# Side-chain requirements of a nanobody designed against MTH_191

The site on MTH_191, a putative glutamine amidotransferase from Methanothermobacter thermautotrophicus, posed a problem of mixed chemistry. Acidic, basic and hydrophobic side chains lay close together, many of them in loops, so a binder had to cover nonpolar surface without leaving buried polar groups unpaired.

Target sequence: CGIAGVVYKDGKLHSVGADMTRMLHALQHRGPDSAGFAIYGGLGLEENDYLLNIEVKDKPGLLDMVKETVELVSPIGSDEVIPSVENHIIYRCRITLESFSQLKPLIMDIDSIDDVIVLNGSHSFEMIKDVGSVLEIADRYDTWSKKGTHAIGHTRFSTESIVDRYHAHPFQSYIIPDITVVHNGQITNYWKIREPLERKGHIFETNNDTECIVHYVADKLASGYSLEEALEQSVKDMDGPFSYIVGTPQGVGIAKDQLGLRPGVMAENDEVFAVASEEVSLREVMDTSEVEQISPGEVRVYEI

Starting nanobody (VHH): EVQLVESGGGLVQPGGSLRLSCAASGSIFSIYAMAWYRQAPGKGRELVAGISSGGSTSYADSVKGRFTISRDNAKNTLYLQMNSLRPEDTAVYYCAARIWTHSGYFDYWGQGTLVTVSS

Structure prediction before any mutation:
């Protein structure tokens, strides 16, 4: 598995979709089965608008049921259908909600339709995750043209079986808006972390330890921690070999376990900050000989 | 947009107690996550305790079991009960209010209140 992140310091729109595609492709020479992107800053949505990203089995009438369910809550603005593999389509639509608190309940209502899975809903970032190689996904969704201020991404190769779009990274929590996580490694005490979060009302959709990370960070932010403070506390509380990148509307955060057993490198110049599992990935977005290893227990936050 | 004023600081003996208050005005208090920070001379500002808009609390390891954060949304007031005070708790204590939005977060800070723990 590989993880990557890129941040443009000037806060302006750059070709981060192309950047992330090249960074993830450089990590995917190891045999890719899925890839995922969170691309921030380029959607340009109005204040109360959200983008829903929905996996729908390609069969008669099902998309109409999805649209009808959405329309109970919001008129549908712009929308699109992206053909995907294994008899599925990806349906994307812009909606308007009275408040952020309506988003998760709507997602749950749509998820209740058989053969329909909401991949995410968001305001400030576009989530792209699918099965296939980085280049196949980039062509399918045209990641090459996506602009933004920062992005995070993930690649995975499978040993076997059908790779599920929903369990690909990034993972997202809906306790606060638009927070995402990509992760390499393992949280060995994840049940001990998860149980208190469930008691506070966090709803876990999977048993994936990366979902535990995004809920943990969101909970700390909701409790008044800064991003840096949340990440620092996570390094103290979580066991096992891990490296993760969190995306927020304002930037990225990076954390590495205290033993430092997972690979991670970063580099920075006047224009851009980048982090990746391997140096070859960093070189896709900057020309530098000054690459820094992420130290054991290190936390870094880059906010625009 | 929200204005925060701390009170309740002062001089106290080691082992003693103080209760800090933070009065909020100018915006809806109940939607904010709230926190207490402190800054000792020559050190950076550090988080002491946080409380979500729904009342869930978190504490720094150095104060866990000795300090209690609470909020009264009807009075727009945040509290920090500090027991078993130690000389290392000496600092200026700040109240912070935070709201996380899809554009990022916004924070607001009080001016601080001095707590001195010494014999």

All structures and effects on binding described here were computed, and none was measured. The starting nanobody, which could not be placed reliably on the target, was the first baseline, meaning the best design so far.

## 1. Position 52

Mutating serine 52 to glutamine in CDR2 was predicted to diminish binding. Neither version had a dependable pose, so no contact could explain the result. The starting sequence remained the baseline.

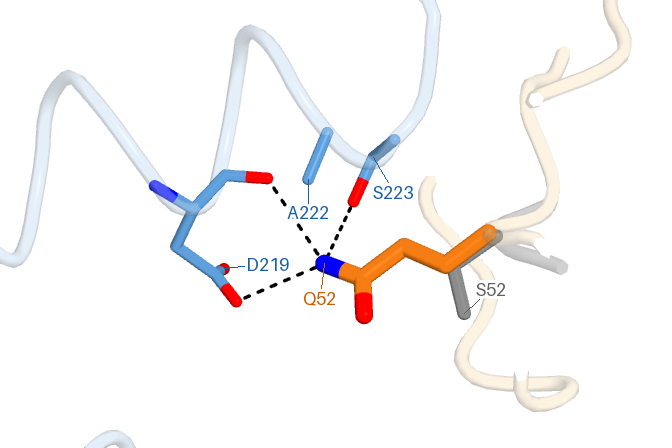
Serine 52 to glutamine with target Asp219, Ala222 and Ser223, showing the old side chain in gray, the new one in orange and target residues in blue. The close-ups each come from a single predicted structure, whose polar contacts are dashed; a bond that most other predictions lack is treated as absent in the text.

## 2. Positions 101, 102 and 103

Three CDR3 mutations, threonine 101 to glutamate, histidine 102 to serine and serine 103 to arginine, gave a poorer predicted binder. The loop gained two charges and lost a ring, but its placement stayed too uncertain to suggest a cause. None was kept.

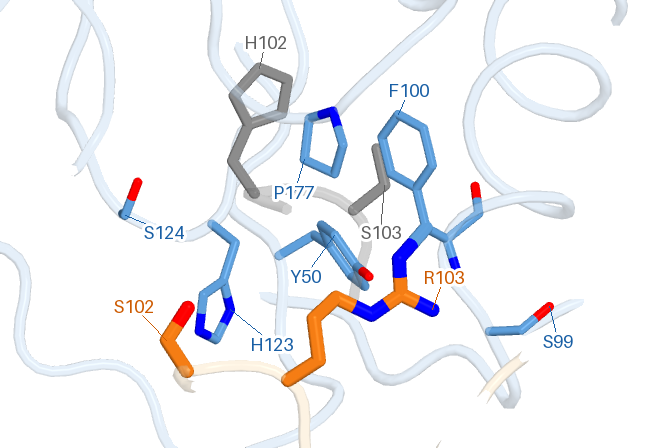
Histidine 102 to serine and serine 103 to arginine with target Tyr50, Phe100 and His123, the old binder superimposed on the new pose.

## 3. Position 58

Changing serine 58 to aspartate in CDR2 was predicted to boost binding greatly. A credible pose emerged, in which Asp58 formed a salt bridge with target Lys220 and both hydrogen-bonded to and rested against target Tyr225. Unlike a serine hydroxyl, a carboxylate complements the charge of lysine, and this pairing probably anchored the nanobody. The design became the baseline.

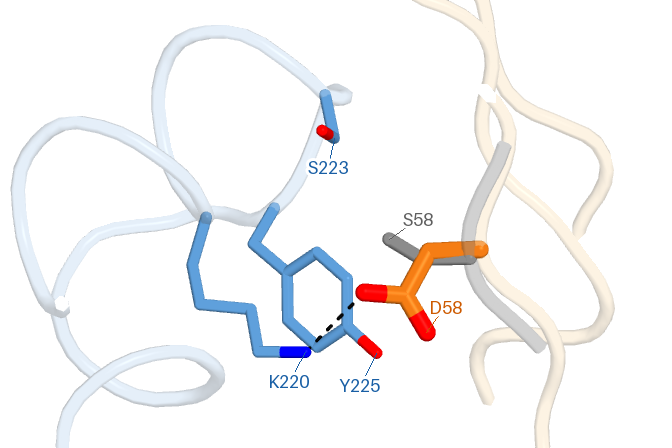
Serine 58 to aspartate with target Lys220, Ser223 and Tyr225.

## 4. Positions 31, 33 and 103

Isoleucine 31 to aspartate and alanine 33 to isoleucine in CDR1, with serine 103 to glutamate in CDR3, made a poorer predicted binder. Ile33 packed against target Ala222 and Ser223, which alanine had only grazed. Position 31 stayed off the interface and position 103 at its edge.

Binder Tyr37 and Leu47 gained hydrogen bonds, while binder Ile51 and Arg98 lost theirs to the target backbone. This exchange did not clearly explain the decline, and the baseline stood.

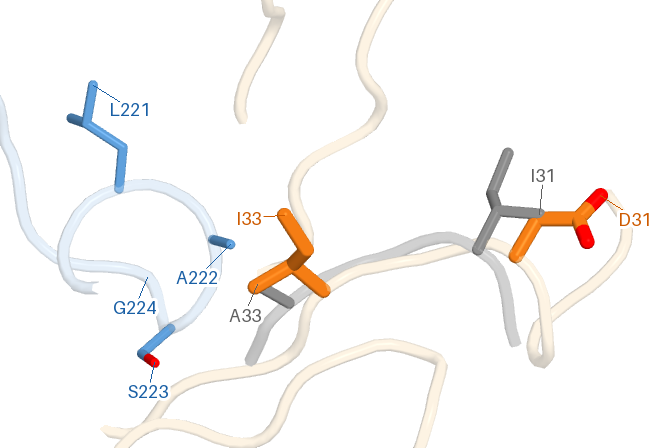
Alanine 33 to isoleucine and isoleucine 31 to aspartate with target Leu221 through Gly224.

## 5. Positions 27, 96 and 107

Predicted binding was about the same after mutating serine 27 to phenylalanine in CDR1, and alanine 96 to valine and aspartate 107 to glutamine in CDR3. None of these positions held a lasting target contact before or after, which may explain their tolerance. Binder His102 shifted its hydrogen bonding from target Tyr50 to Glu47 and His123. The mutations were not retained.

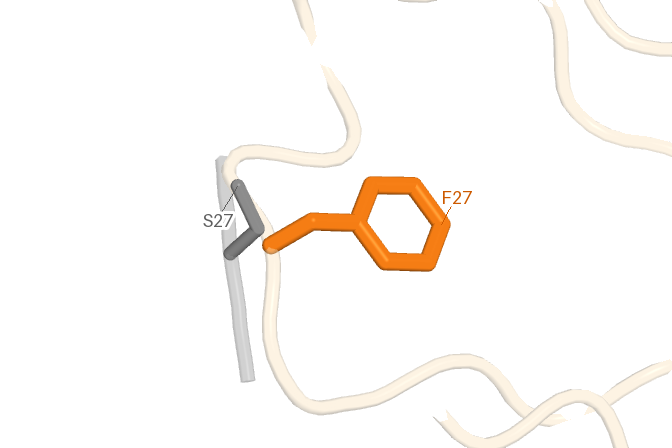
Serine 27 to phenylalanine, with no target residue near enough to draw.

## 6. Positions 101, 102 and 105

Together, threonine 101 to isoleucine, histidine 102 to asparagine and tyrosine 105 to alanine in CDR3 were predicted to diminish binding severely. In the baseline, His102 had hydrogen-bonded to target Tyr50 and lain against target Tyr50, His123 and Pro177, while the Tyr105 backbone bonded to target Gln250. The mutant had no reliable pose and was discarded. Removing two rings may have cost the loop its support, although no single mutation could be blamed.

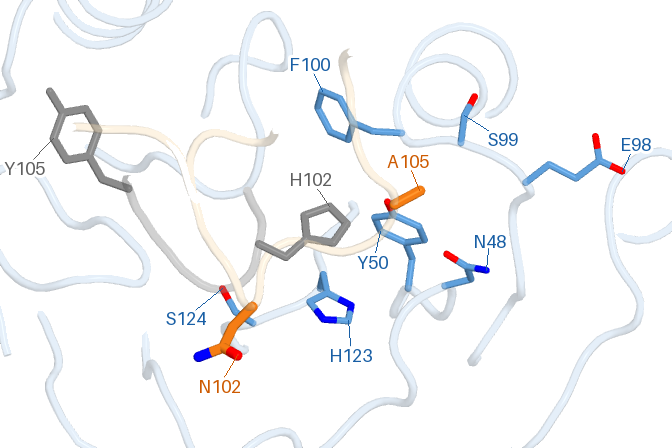
Histidine 102 to asparagine and tyrosine 105 to alanine with target Tyr50, Phe100 and His123.

## 7. Positions 31, 58 and 106

The design combining isoleucine 31 to serine (CDR1), aspartate 58 to asparagine (CDR2) and phenylalanine 106 to serine (CDR3) was a poorer predicted binder. Asn58 hydrogen-bonded to target Lys220 and Ser223 and still lay against Tyr225, but its neutral amide could not form the salt bridge. The lost charge was a plausible cause, since the other two positions made no stable target contact, though an effect of Ser106 on loop shape remained possible. The baseline was kept.

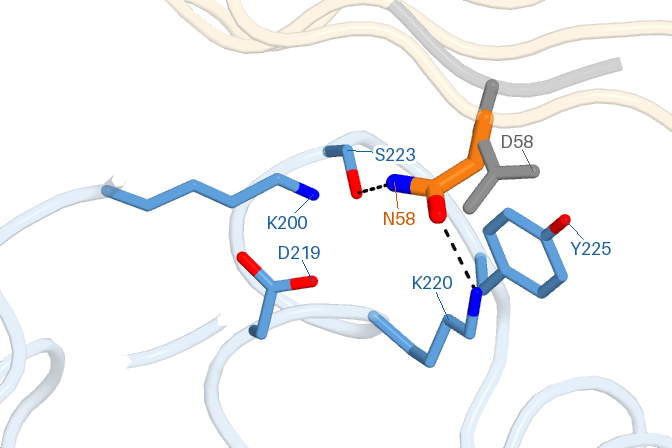
Aspartate 58 to asparagine with target Lys200, Lys220, Ser223 and Tyr225.

## 8. Positions 33, 35 and 53

Alanine 33 to valine and alanine 35 to serine in CDR1, plus serine 53 to threonine in CDR2, were predicted to boost binding slightly. The branched Val33 packed against target Ala222 and Ser223, Ser35 brushed target Ser223 and Gly224, and position 53 lost its faint contact with target Ala222.

Binder Tyr37 gained hydrogen bonds to the backbone of target Gly224 and Ser226, while binder Ile51 and Arg98 each lost one. Design 4 had shown a similar rearrangement with the opposite outcome, so these contacts alone did not account for the gain. All three mutations entered the baseline.

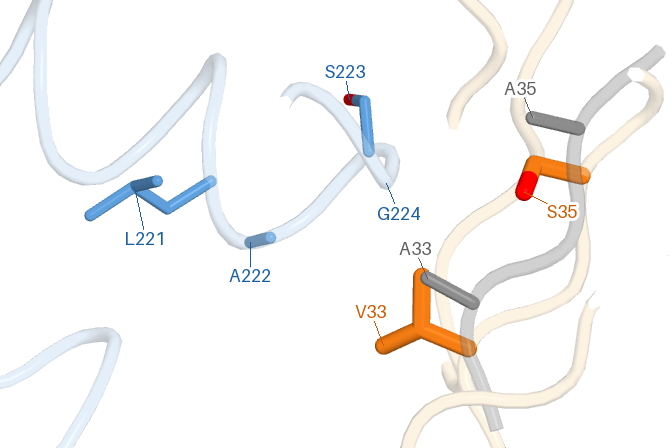
Alanine 33 to valine and alanine 35 to serine with target Leu221 through Gly224.

## 9. Positions 56, 104 and 105

Mutating serine 56 to glycine in CDR2, with glycine 104 to isoleucine and tyrosine 105 to leucine in CDR3, produced a far poorer predicted binder. Ser56 and Gly104 had made only glancing contacts, whereas Tyr105 had engaged target Gln250 through packing and a backbone hydrogen bond. The mutant could no longer be placed with confidence and was dropped. Glycine permits backbone angles that isoleucine disfavors, so distortion of CDR3 was one possible cause.

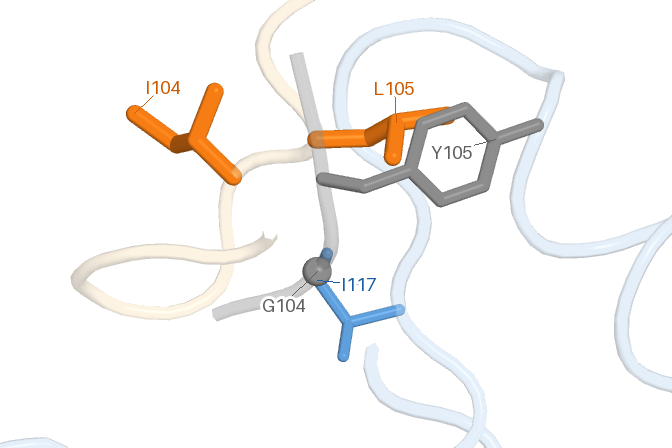
Tyrosine 105 to leucine and glycine 104 to isoleucine with target Ile117, the old binder superimposed on the new pose.

## 10. Position 31

On its own, isoleucine 31 to serine in CDR1 left predicted binding essentially unchanged. Neither side chain consistently reached the target. Elsewhere in the binder, Trp100 and His102 gained packing, while Tyr37 and Tyr105 each lost a hydrogen bond. The mutation was not kept, but its neutrality suggested that the decline in design 7 had come from the other two changes.

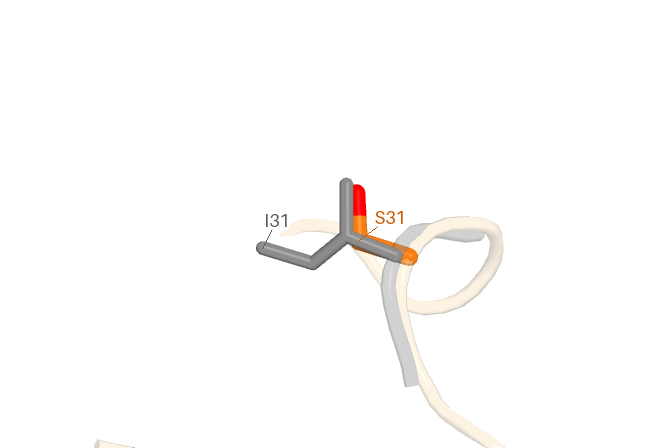
Isoleucine 31 to serine, with no target residue within drawing range.

## 11. Position 31

Isoleucine 31 to aspartate likewise made neither a better nor a poorer predicted binder. The residue remained clear of the target, which probably let it tolerate a charge. Binder Arg98 regained its hydrogen bond to target Gly224 as binder Tyr37 lost its bonds to the same loop. The baseline retained Ile31.

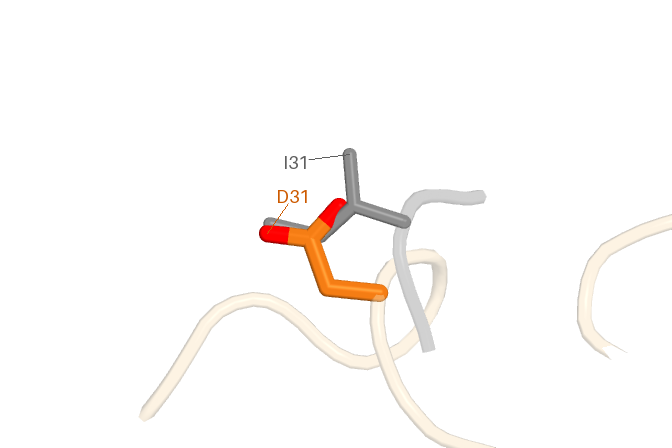
Isoleucine 31 to aspartate, with no target residue close enough to show.

## 12. Positions 33, 96 and 103

Valine 33 to isoleucine in CDR1, with alanine 96 to valine and serine 103 to glutamate in CDR3, yielded a better predicted binder and a new baseline. Ile33 kept the packing against target Ala222 and Ser223, Val96 made no lasting contact, and Glu103 stayed peripheral.

The new contacts arose elsewhere: binder Arg98 bonded to the backbone of target Gly224, binder Trp100 met target Ile179, and binder His102 packed against target Tyr50. The mutations may therefore have acted indirectly, by seating CDR3 better. Ile33 and Glu103 had also appeared in the poorer design 4, so their value seemed to depend on the surrounding sequence.

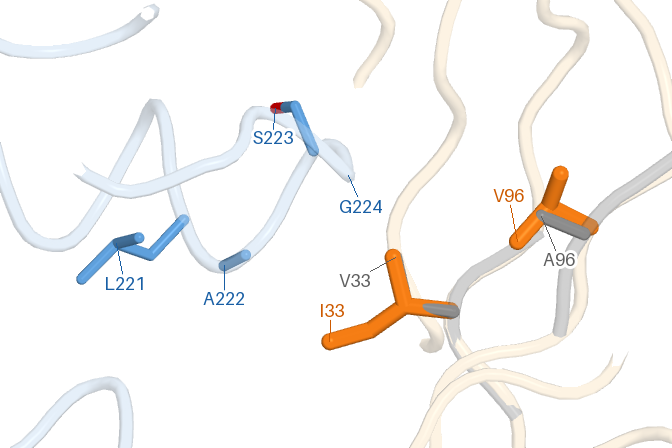
Valine 33 to isoleucine and alanine 96 to valine with target Leu221 through Gly224.

## 13. Position 104

The single CDR3 mutation glycine 104 to glutamine was predicted to diminish binding sharply. Gln104 added packing against target Gln250, yet binder Asp58 lost its hydrogen bond to target Tyr225 and its packing against Lys220, and binder Arg98 lost its bond to target Gly224. Consistent with design 9, a bulky residue here may have reshaped the loop and disturbed the wider interface. Gly104 was retained.

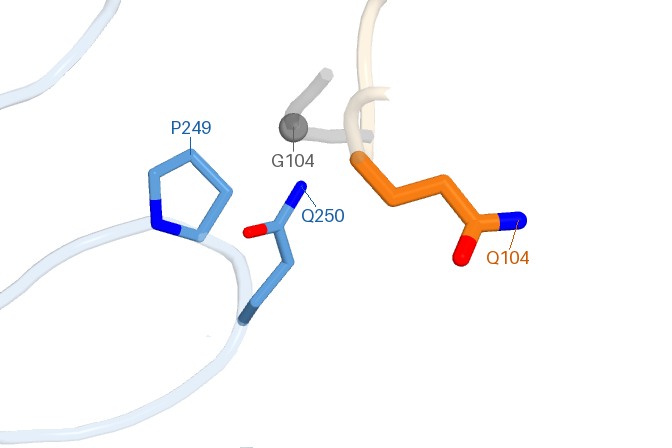
Glycine 104 to glutamine with target Pro249 and Gln250.

## 14. Position 102

Mutating histidine 102 to leucine in CDR3 had little effect on predicted binding. Leucine gave up the hydrogen bond to target Tyr50, but preserved packing against target Tyr50, Phe100 and His123 and added Pro177. Filling this ring-lined patch apparently mattered more than the hydrogen bond. The baseline kept histidine.

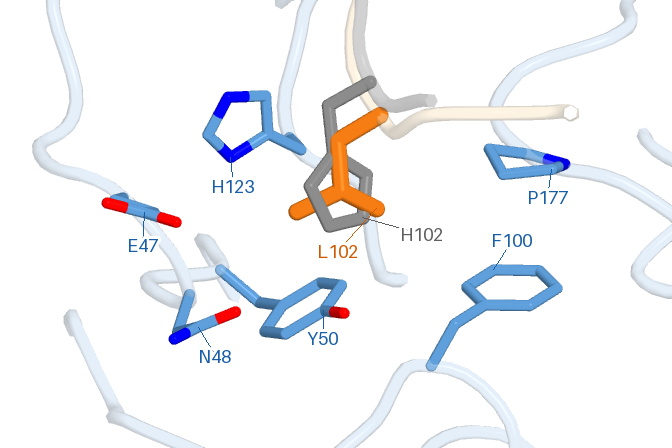
Histidine 102 to leucine with target Tyr50, Phe100, His123 and Pro177.

## What the predictions favored

Design 12 was the best overall and a far better predicted binder than the start, although its modelled interface was only moderately confident. It carried the new residues Ile33, Ser35, Thr53, Asp58, Val96 and Glu103.

Final sequence: EVQLVESGGGLVQPGGSLRLSCAASGSIFSIYIMSWYRQAPGKGRELVAGISTGGSTDYADSVKGRFTISRDNAKNTLYLQMNSLRPEDTAVYYCVARIWTHEGYFDYWGQGTLVTVSS

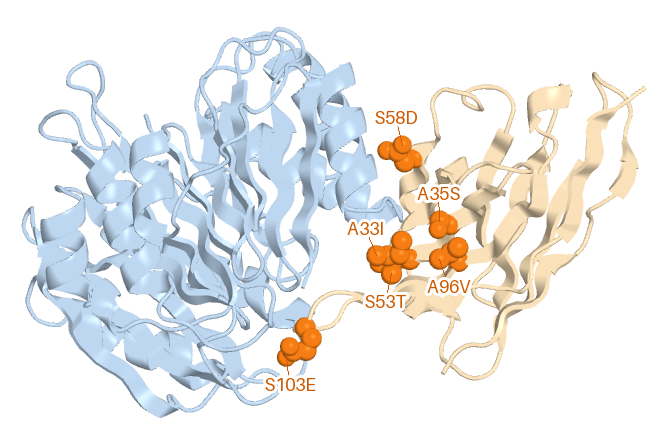
The final complex, with the target in pale blue, the binder in pale orange and side chains that differ from the start as orange spheres.

The predictions most clearly favored aspartate at binder position 58, which in the final model paired with target Lys200 and Lys220 and hydrogen-bonded to Tyr225, despite the like charge of nearby target Asp219. The target stretch from Leu221 to Ser226 offered backbone groups to the polar side chains of binder Tyr37 and Arg98, and a packing surface to binder Leu47 and a branched hydrophobic residue at position 33.

In CDR3, Trp100 covered target Ile176, Pro177, Ile179 and Leu221, and either histidine or leucine at position 102 suited the neighboring aromatic patch. Binder positions 37, 47, 98 and 100 were never mutated, and position 33 never alone, so their roles rested mainly on modelled contacts.

Binder position 31 accepted hydrophobic, polar and acidic residues alike. The predictions argued against replacing Gly104 with a bulky residue and, less directly, against neutralizing Asp58 or shrinking the side chains at positions 102 and 105 together.